# Substitutions in an antibody Fv against a Bacillaceae biotin-lipoyl-like domain protein

The target was the membrane fusion protein biotin-lipoyl-like domain-containing protein from Bacillaceae, possibly just one domain of it.

Target (residues unprefixed): MYFDVVLSPFYGEIERVSIKGESRIYEWEPLFTIKTADGMVKTIQTGISGEIQSLEVQEGDQVIPGMVLAYVKEDLFATGTE

Starting Fv (heavy chain H: and light chain L:, each numbered sequentially): VH: QVQLQQSDAELVKPGASVKISCKASGYDLTRIAIHWVKQKPEQGLEWIGYILAVLGTIKYNEKFKGKATLTADKSSSTAYMQLNSLTSEDSAVYFCKMGSRFYWGQGTTLTVSS VL: DIVMTQSQKFMSTSLGNRVSVTCKASQNIYNKVAWFQQKPGQSPKTLIYSASNRFSGVPDRFTGSGSGTDFTLTINNVQSEDLAEYFCQQSYSPHLTFGGGTKLEIK

A model of the two together, with the target as the first chain:
Amino acid sequence: MYFDVVLSPFYGEIERVSIKGESRIYEWEPLFTIKTADGMVKTIQTGISGEIQSLEVQEGDQVIPGMVLAYVKEDLFATGTE
Amino acid sequence: QVQLQQSDAELVKPGASVKISCKASGYDLTRIAIHWVKQKPEQGLEWIGYILAVLGTIKYNEKFKGKATLTADKSSSTAYMQLNSLTSEDSAVYFCKMGSRFYWGQGTTLTVSS
Amino acid sequence: DIVMTQSQKFMSTSLGNRVSVTCKASQNIYNKVAWFQQKPGQSPKTLIYSASNRFSGVPDRFTGSGSGTDFTLTINNVQSEDLAEYFCQQSYSPHLTFGGGTKLEIK
Repeated sequence: MYFDVVLSPFYGEIERVSIKGESRIYEWEPLFTIKTADGMVKTIQTGISGEIQSLEVQEGDQVIPGMVLAYVKEDLFATGTE
Repeated sequence: QVQLQQSDAELVKPGASVKISCKASGYDLTRIAIHWVKQKPEQGLEWIGYILAVLGTIKYNEKFKGKATLTADKSSSTAYMQLNSLTSEDSAVYFCKMGSRFYWGQGTTLTVSS
Repeated sequence: DIVMTQSQKFMSTSLGNRVSVTCKASQNIYNKVAWFQQKPGQSPKTLIYSASNRFSGVPDRFTGSGSGTDFTLTINNVQSEDLAEYFCQQSYSPHLTFGGGTKLEIK
């Protein structure tokens, strides 16, 4: 079983968590917002669809680039056929 | 098995429009983004846009806004890309993709010739 | 846009050898890279996703490595059926971008 990850590309504070543990996500849907030190609000999206296996952060948490925000079991991870 | 079946090759005149289809089987097409990619031998692969029907989301490469229109029909499990105001620069092989990274359609060759 | 660069357009090798195809991203894309194989007259097929994960049905002689900006597809024990063009792709942003491709010839 393989999990892919949702990463923060920013320093900042988690402003909103739009997903729940064990919930389904779709490719490029808004998942989190991060308020950066300059006051901008950045939206976190990913090119993964699947089910959240674990949610690693909550609103108010400080994050850095590369930090894992969630683990996702990806939908289209098919078994080999050829 | 997940498969994407695209419509047949097209030969069209400049100024015309064409609608390329991409029929999905083995997975619910509405629950994943369907991407479209243009391939020319000398220019490589170029992303056109995606449609994610379950959320009603459509995103275009700025270069293709006005050129391409993406739609999907969930009852037929088919995504469509319409290309307008065709010129010889639109001659290419066009692929649909299921998801950002996984499955490709077989390609549809478009030839725009006067 | 994130530029993906494959500096080698052509590579030539012999059966049984190891070959490495490289790809460089214009910014940190973490592990958000995939590798595709496209045989002449065919559509691309996914080999590697998330930098190092082999897609189902892909022979274990194909391996991916790297993170950040520098990525490598390694083909061990090259077989005649590996005659193809190899592309990298980033999916760090929704605007997908592709490397220019590397054509592998088997002598």

Every structure and binding outcome described here was predicted by computation, and none was measured.

## H:Val54Arg

The call for H:Val54Arg was that predicted binding went down. This CDR-H2 substitution put a long, charged side chain in place of a small hydrophobic one. Neither design had a reliable pose, so contacts offered no explanation. The starting Fv remained the template, the best design so far.

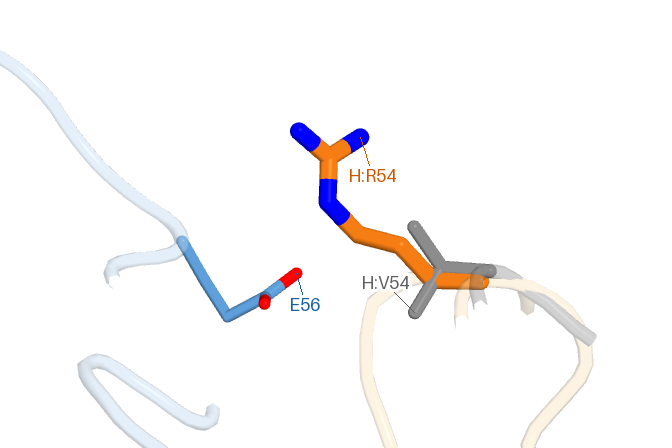
H:Val54Arg near target Glu56, with the old binder laid onto the new pose (old side chain gray, new orange, target residues blue). In every panel, a dashed line is a polar contact in that particular model; the text follows the consensus of the predictions, so the two can differ.

## H:Ser100Ala/L:Pro94Thr

Given H:Ser100Ala/L:Pro94Thr, the Fv was expected to bind worse. The pair removed a hydroxyl from CDR-H3 and a backbone-restraining ring from CDR-L3. The placement stayed uncertain, neither could be blamed individually, and both were dropped.

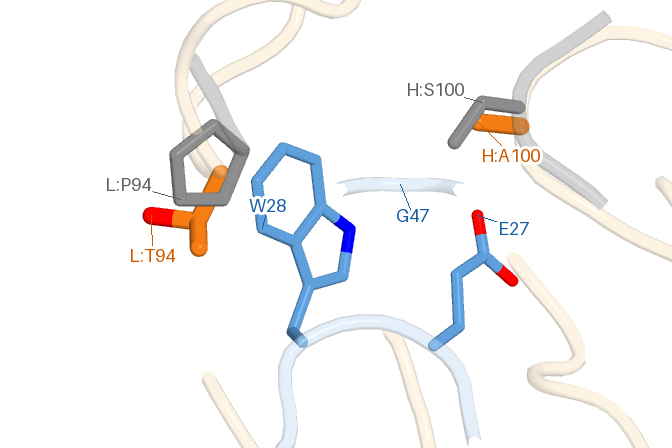
H:Ser100Ala/L:Pro94Thr with target Glu27, Trp28 and Gly47.

## H:Phe102Met

For H:Phe102Met, the computed verdict was neutral. The variant could be placed on the target, with the flexible CDR-H3 methionine against Phe77. That hydrophobic pairing brought no clear advantage, so the phenylalanine stayed.

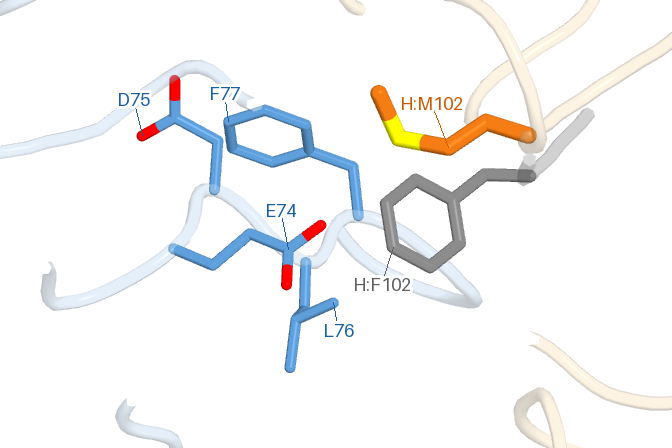
H:Phe102Met with target Glu74, Asp75, Leu76 and Phe77.

## L:Asn53Gln

Predicted binding was flat with L:Asn53Gln. The CDR-L2 amide, now one methylene longer, rested on target Tyr2. The template had no dependable pose for comparison, and it was retained.

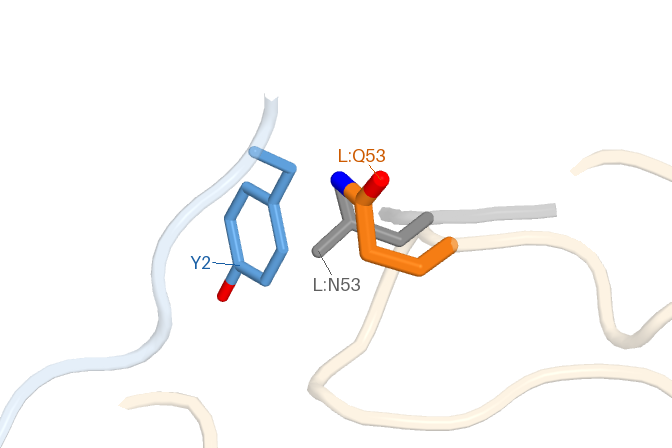
L:Asn53Gln with target Tyr2.

## L:Tyr30Thr/L:Ser93Asn

An Fv carrying L:Tyr30Thr/L:Ser93Asn was expected to bind no differently. Trading a CDR-L1 aromatic for a small polar residue and adding an amide to CDR-L3 left the pose unresolved. Neither change was kept.

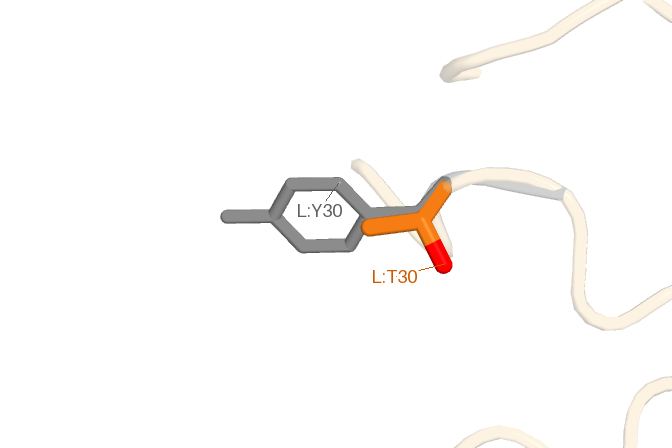
L:Tyr30Thr, with the old binder laid onto the new pose and no target residue close enough to draw.

## H:His35Asn/H:Leu52Lys

The verdict on H:His35Asn/H:Leu52Lys was a predicted loss. CDR-H1 gave up an imidazole and CDR-H2 gained a positive charge. With no trustworthy complex before or after, the cause was unclear, and the template stood.

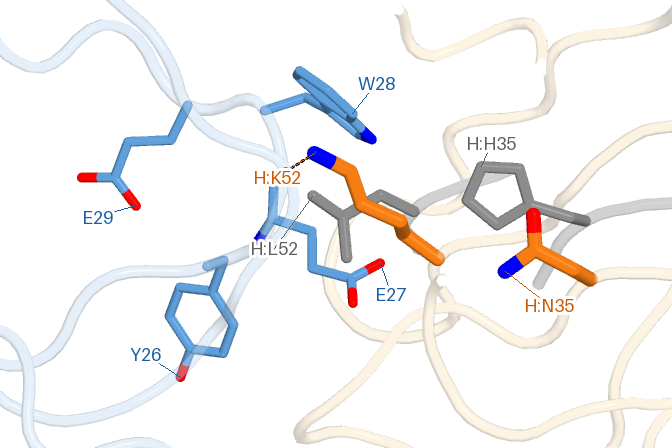
H:His35Asn/H:Leu52Lys with target Tyr26, Glu27, Trp28 and Glu29.

## L:Tyr30Phe/L:Tyr92Leu/L:Ser93Asp

With L:Tyr30Phe/L:Tyr92Leu/L:Ser93Asp, modelled binding went up. The Fv now had a credible pose, in which L:Phe30 lay against target Leu7, Pro9, Pro65 and Gly66. This largely nonpolar patch plausibly suited a ring with no hydroxyl to bury. In CDR-L3, L:Leu92 and L:Asp93 only grazed Trp28. The phenylalanine was the most obvious contributor, but it was not isolated, and all three entered the new template.

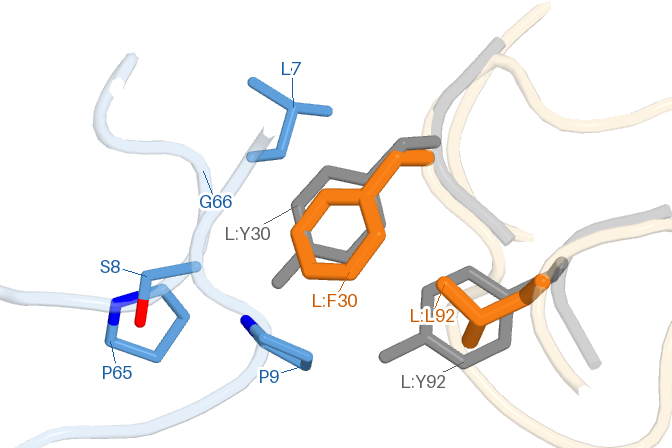
L:Tyr30Phe and L:Tyr92Leu with target Leu7, Ser8, Pro9, Pro65 and Gly66.

## H:Ala33Asn/H:Arg101Ser/H:Tyr103Phe

Given H:Ala33Asn/H:Arg101Ser/H:Tyr103Phe, the Fv was predicted to bind far worse. In the template, H:Ala33 of CDR-H1 sat against target Glu27. In CDR-H3, H:Arg101 formed salt bridges with Asp4 and Glu74 and hydrogen-bonded to the Gly47 backbone, while H:Tyr103 bonded to the Phe77 backbone.

Serine could not replace the charge, phenylalanine lacked the hydroxyl, and asparagine may have crowded Glu27. Any of these could have cost the variant its defined pose, and it was discarded.

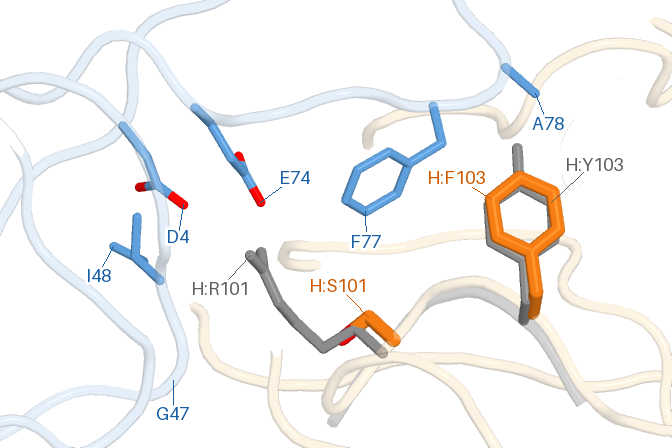
H:Arg101Ser and H:Tyr103Phe with target Asp4, Gly47, Ile48, Glu74, Phe77 and Ala78.

## H:Ser100Ile

H:Ser100Ile came out as a computed loss. The serine had hydrogen-bonded to target Glu27 through both backbone and side chain, whereas the isoleucine variant could not be placed reliably. A branched hydrophobe probably fitted poorly beside the carboxylate. A small polar residue seemed preferred, consistent with the earlier alanine-containing pair, and serine stayed.

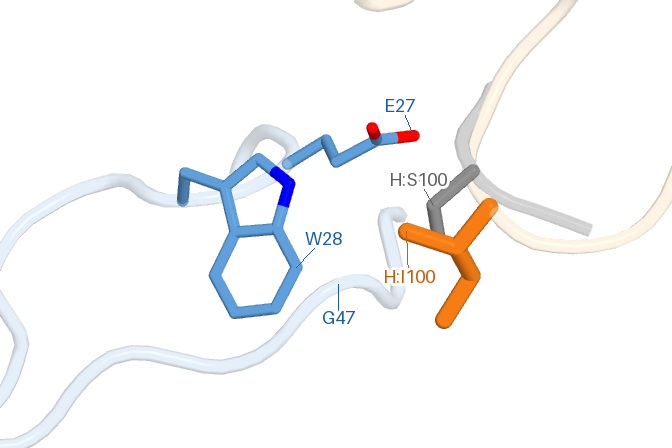
H:Ser100Ile with target Glu27, Trp28 and Gly47.

## L:Lys32Arg

The call for L:Lys32Arg was a rise in predicted binding. The CDR-L1 lysine already formed a salt bridge with target Asp4. Arginine preserved it and added a hydrogen bond to the backbone of Val5, on the same strand. The guanidinium's ability to engage both partners likely explained the gain, which came even though H:Leu52 stopped packing against Tyr26. This variant became the template.

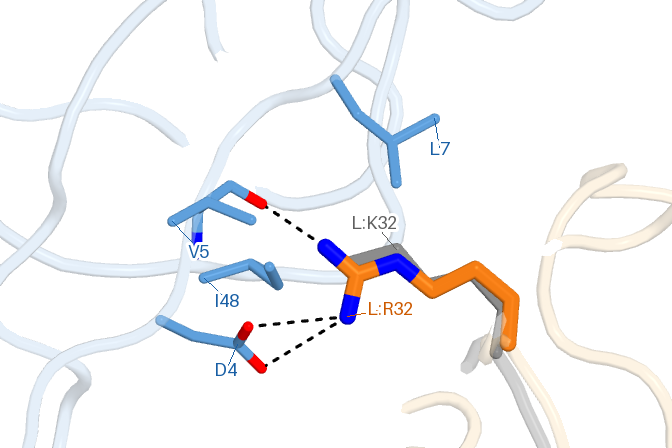
L:Lys32Arg with target Asp4, Val5, Leu7 and Ile48.

## H:Ile32Thr/L:Phe30Tyr/L:Pro94Gly

With H:Ile32Thr/L:Phe30Tyr/L:Pro94Gly, the Fv was expected to bind far worse. Three nonpolar contacts were altered together: H:Ile32 of CDR-H1 on target Phe77, L:Phe30 on the patch around Leu7 and Pro9, and L:Pro94 on Trp28. No convincing pose remained. The restored tyrosine hydroxyl may have been hard to accommodate, and glycine may have loosened CDR-L3, but the effects could not be separated. The set was rejected.

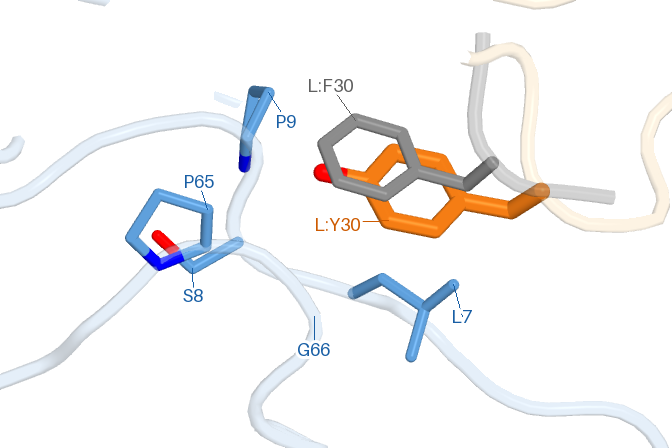
L:Phe30Tyr with target Leu7, Ser8, Pro9, Pro65 and Gly66.

## H:Ser100Met/L:Ser50Ile

The computed verdict on H:Ser100Met/L:Ser50Ile was a large loss. Both serines had hydrogen-bonded to acidic target residues, H:Ser100 to Glu27 and L:Ser50, in CDR-L2, to Asp4. With bulkier hydrophobes in their places, the pose became uncertain. This echoed H:Ser100Ile, although the light-chain share was unknown. Both serines were retained.

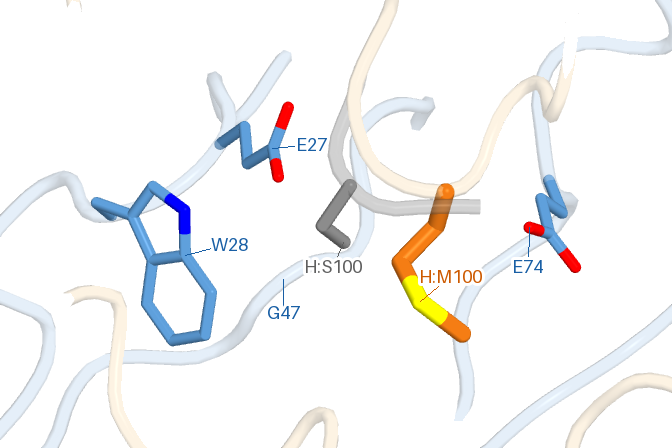
H:Ser100Met with target Glu27, Trp28, Gly47 and Glu74, the variant laid onto the earlier design's pose.

## H:Tyr50Phe

Modelled binding held level with H:Tyr50Phe. Both rings packed against target Trp28, suggesting that this CDR-H2 position supplied aromatic surface and had little need of the hydroxyl. The template kept its tyrosine.

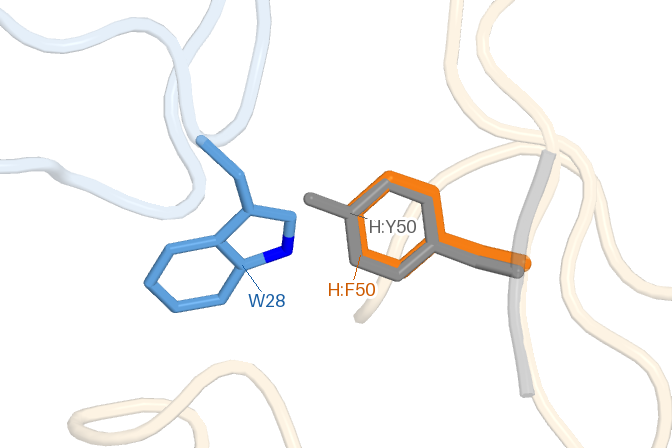
H:Tyr50Phe with target Trp28.

## H:Ile32Thr/H:Leu52Asn

Given H:Ile32Thr/H:Leu52Asn, the Fv was predicted to bind better. H:Leu52 had merely brushed target Tyr26 and Glu27, while asparagine hydrogen-bonded to the Glu27 backbone, plausibly a better use of the position. Residue H:32 shifted its packing from Phe77 to Leu76. Elsewhere, the H:Arg31 backbone gained a hydrogen bond to Ser49, and the H:Ser100 side chain lost its bond to Glu27.

The credit could not be divided, and both were carried forward. Threonine was evidently tolerable here, which shifted suspicion for the earlier triple's loss toward L:Phe30Tyr and L:Pro94Gly.

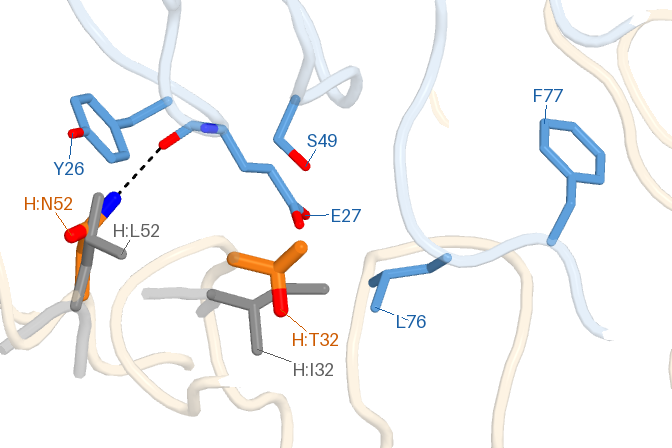
H:Ile32Thr/H:Leu52Asn with target Tyr26, Glu27, Ser49, Leu76 and Phe77.

## H:Leu29Phe/L:Asp93Ser

The verdict on H:Leu29Phe/L:Asp93Ser was a predicted gain. Direct contacts did not explain it: neither residue at H:29 touched the target consistently, and both at L:93 only skimmed Trp28. However, H:Arg31, H:Thr32 and H:Met98 all gained packing against Phe77, while H:Ser100 lost a hydrogen bond to the Gly47 backbone.

The larger phenylalanine may have reshaped CDR-H1, or removing a negative charge may have helped against this acidic target. The pair passed into the template.

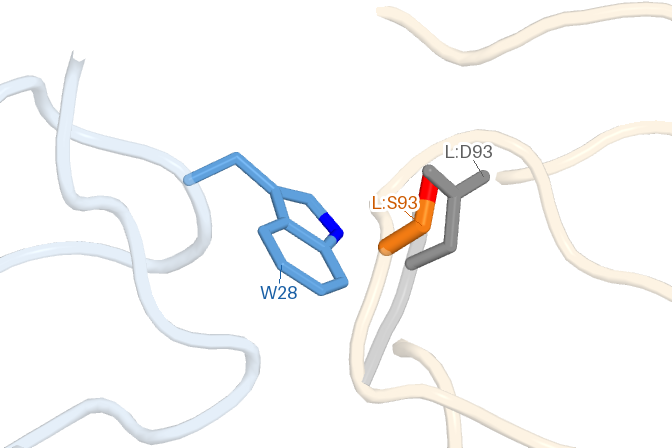
L:Asp93Ser with target Trp28.

## H:Thr32His/L:Ser93Asn

Predicted binding was essentially unchanged by H:Thr32His/L:Ser93Asn. Histidine lay against target Asp75, where threonine had met Phe77, and L:93 stayed at the fringe of Trp28. H:Ser100 recovered its bond to the Gly47 backbone, but H:Tyr27 and H:Arg31 left Phe77, and the H:Ala33 backbone lost its bond to Glu27. These shifts may have offset one another, and the variant was not adopted.

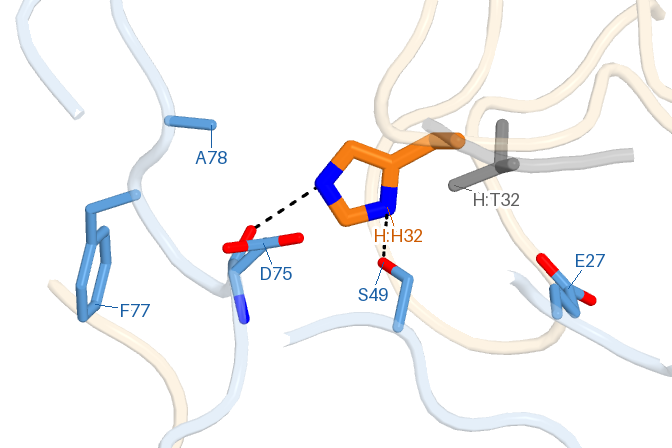
H:Thr32His with target Glu27, Ser49, Asp75, Phe77 and Ala78.

## The final design and what the predictions favor

The best design carried H:Leu29Phe/H:Ile32Thr/H:Leu52Asn and L:Tyr30Phe/L:Lys32Arg/L:Tyr92Leu, with L:93 back at its original serine. It was predicted to bind far better than the starting Fv, though its interface was modelled with only moderate confidence.

Final Fv: VH: QVQLQQSDAELVKPGASVKISCKASGYDFTRTAIHWVKQKPEQGLEWIGYINAVLGTIKYNEKFKGKATLTADKSSSTAYMQLNSLTSEDSAVYFCKMGSRFYWGQGTTLTVSS VL: DIVMTQSQKFMSTSLGNRVSVTCKASQNIFNRVAWFQQKPGQSPKTLIYSASNRFSGVPDRFTGSGSGTDFTLTINNVQSEDLAEYFCQQSLSPHLTFGGGTKLEIK

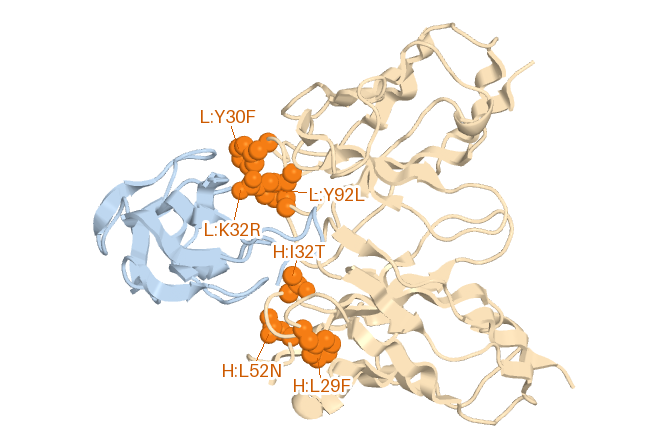
The whole final complex, target pale blue and binder pale orange, with side chains that differ from the start as orange spheres.

The predictions favored nonpolar packing at three target sites. The Leu7, Pro9, Pro65 and Gly66 patch took phenylalanine at L:30. Trp28 took L:Pro94, H:His35 and an aromatic at H:50, either tyrosine or phenylalanine. Phe77 was surrounded by H:Tyr27, H:Arg31, H:Thr32, H:Met98 and H:Phe102.

For the target's acidic residues, the models paired arginines with carboxylates: L:Arg32 with Asp4, H:Arg101 with Glu74, and H:Arg31 with Asp75, although the last also lay close to the like charge of Arg24. The best-isolated gain came from arginine at L:32, which also reached the Val5 backbone. Around Glu27, the models favored compact residues and hydrogen bonds, from H:Ala33, H:His35, H:Asn52 and H:Ser100. The H:Tyr103 hydroxyl engaged the backbone of Phe77 and Ala78.

The clearest thing to avoid was a bulky hydrophobe at H:100. On weaker evidence from combined substitutions, the predictions also disfavored tyrosine at L:30, losing L:Pro94, and stripping the charge or hydroxyl from H:Arg101, H:Tyr103 or L:Ser50.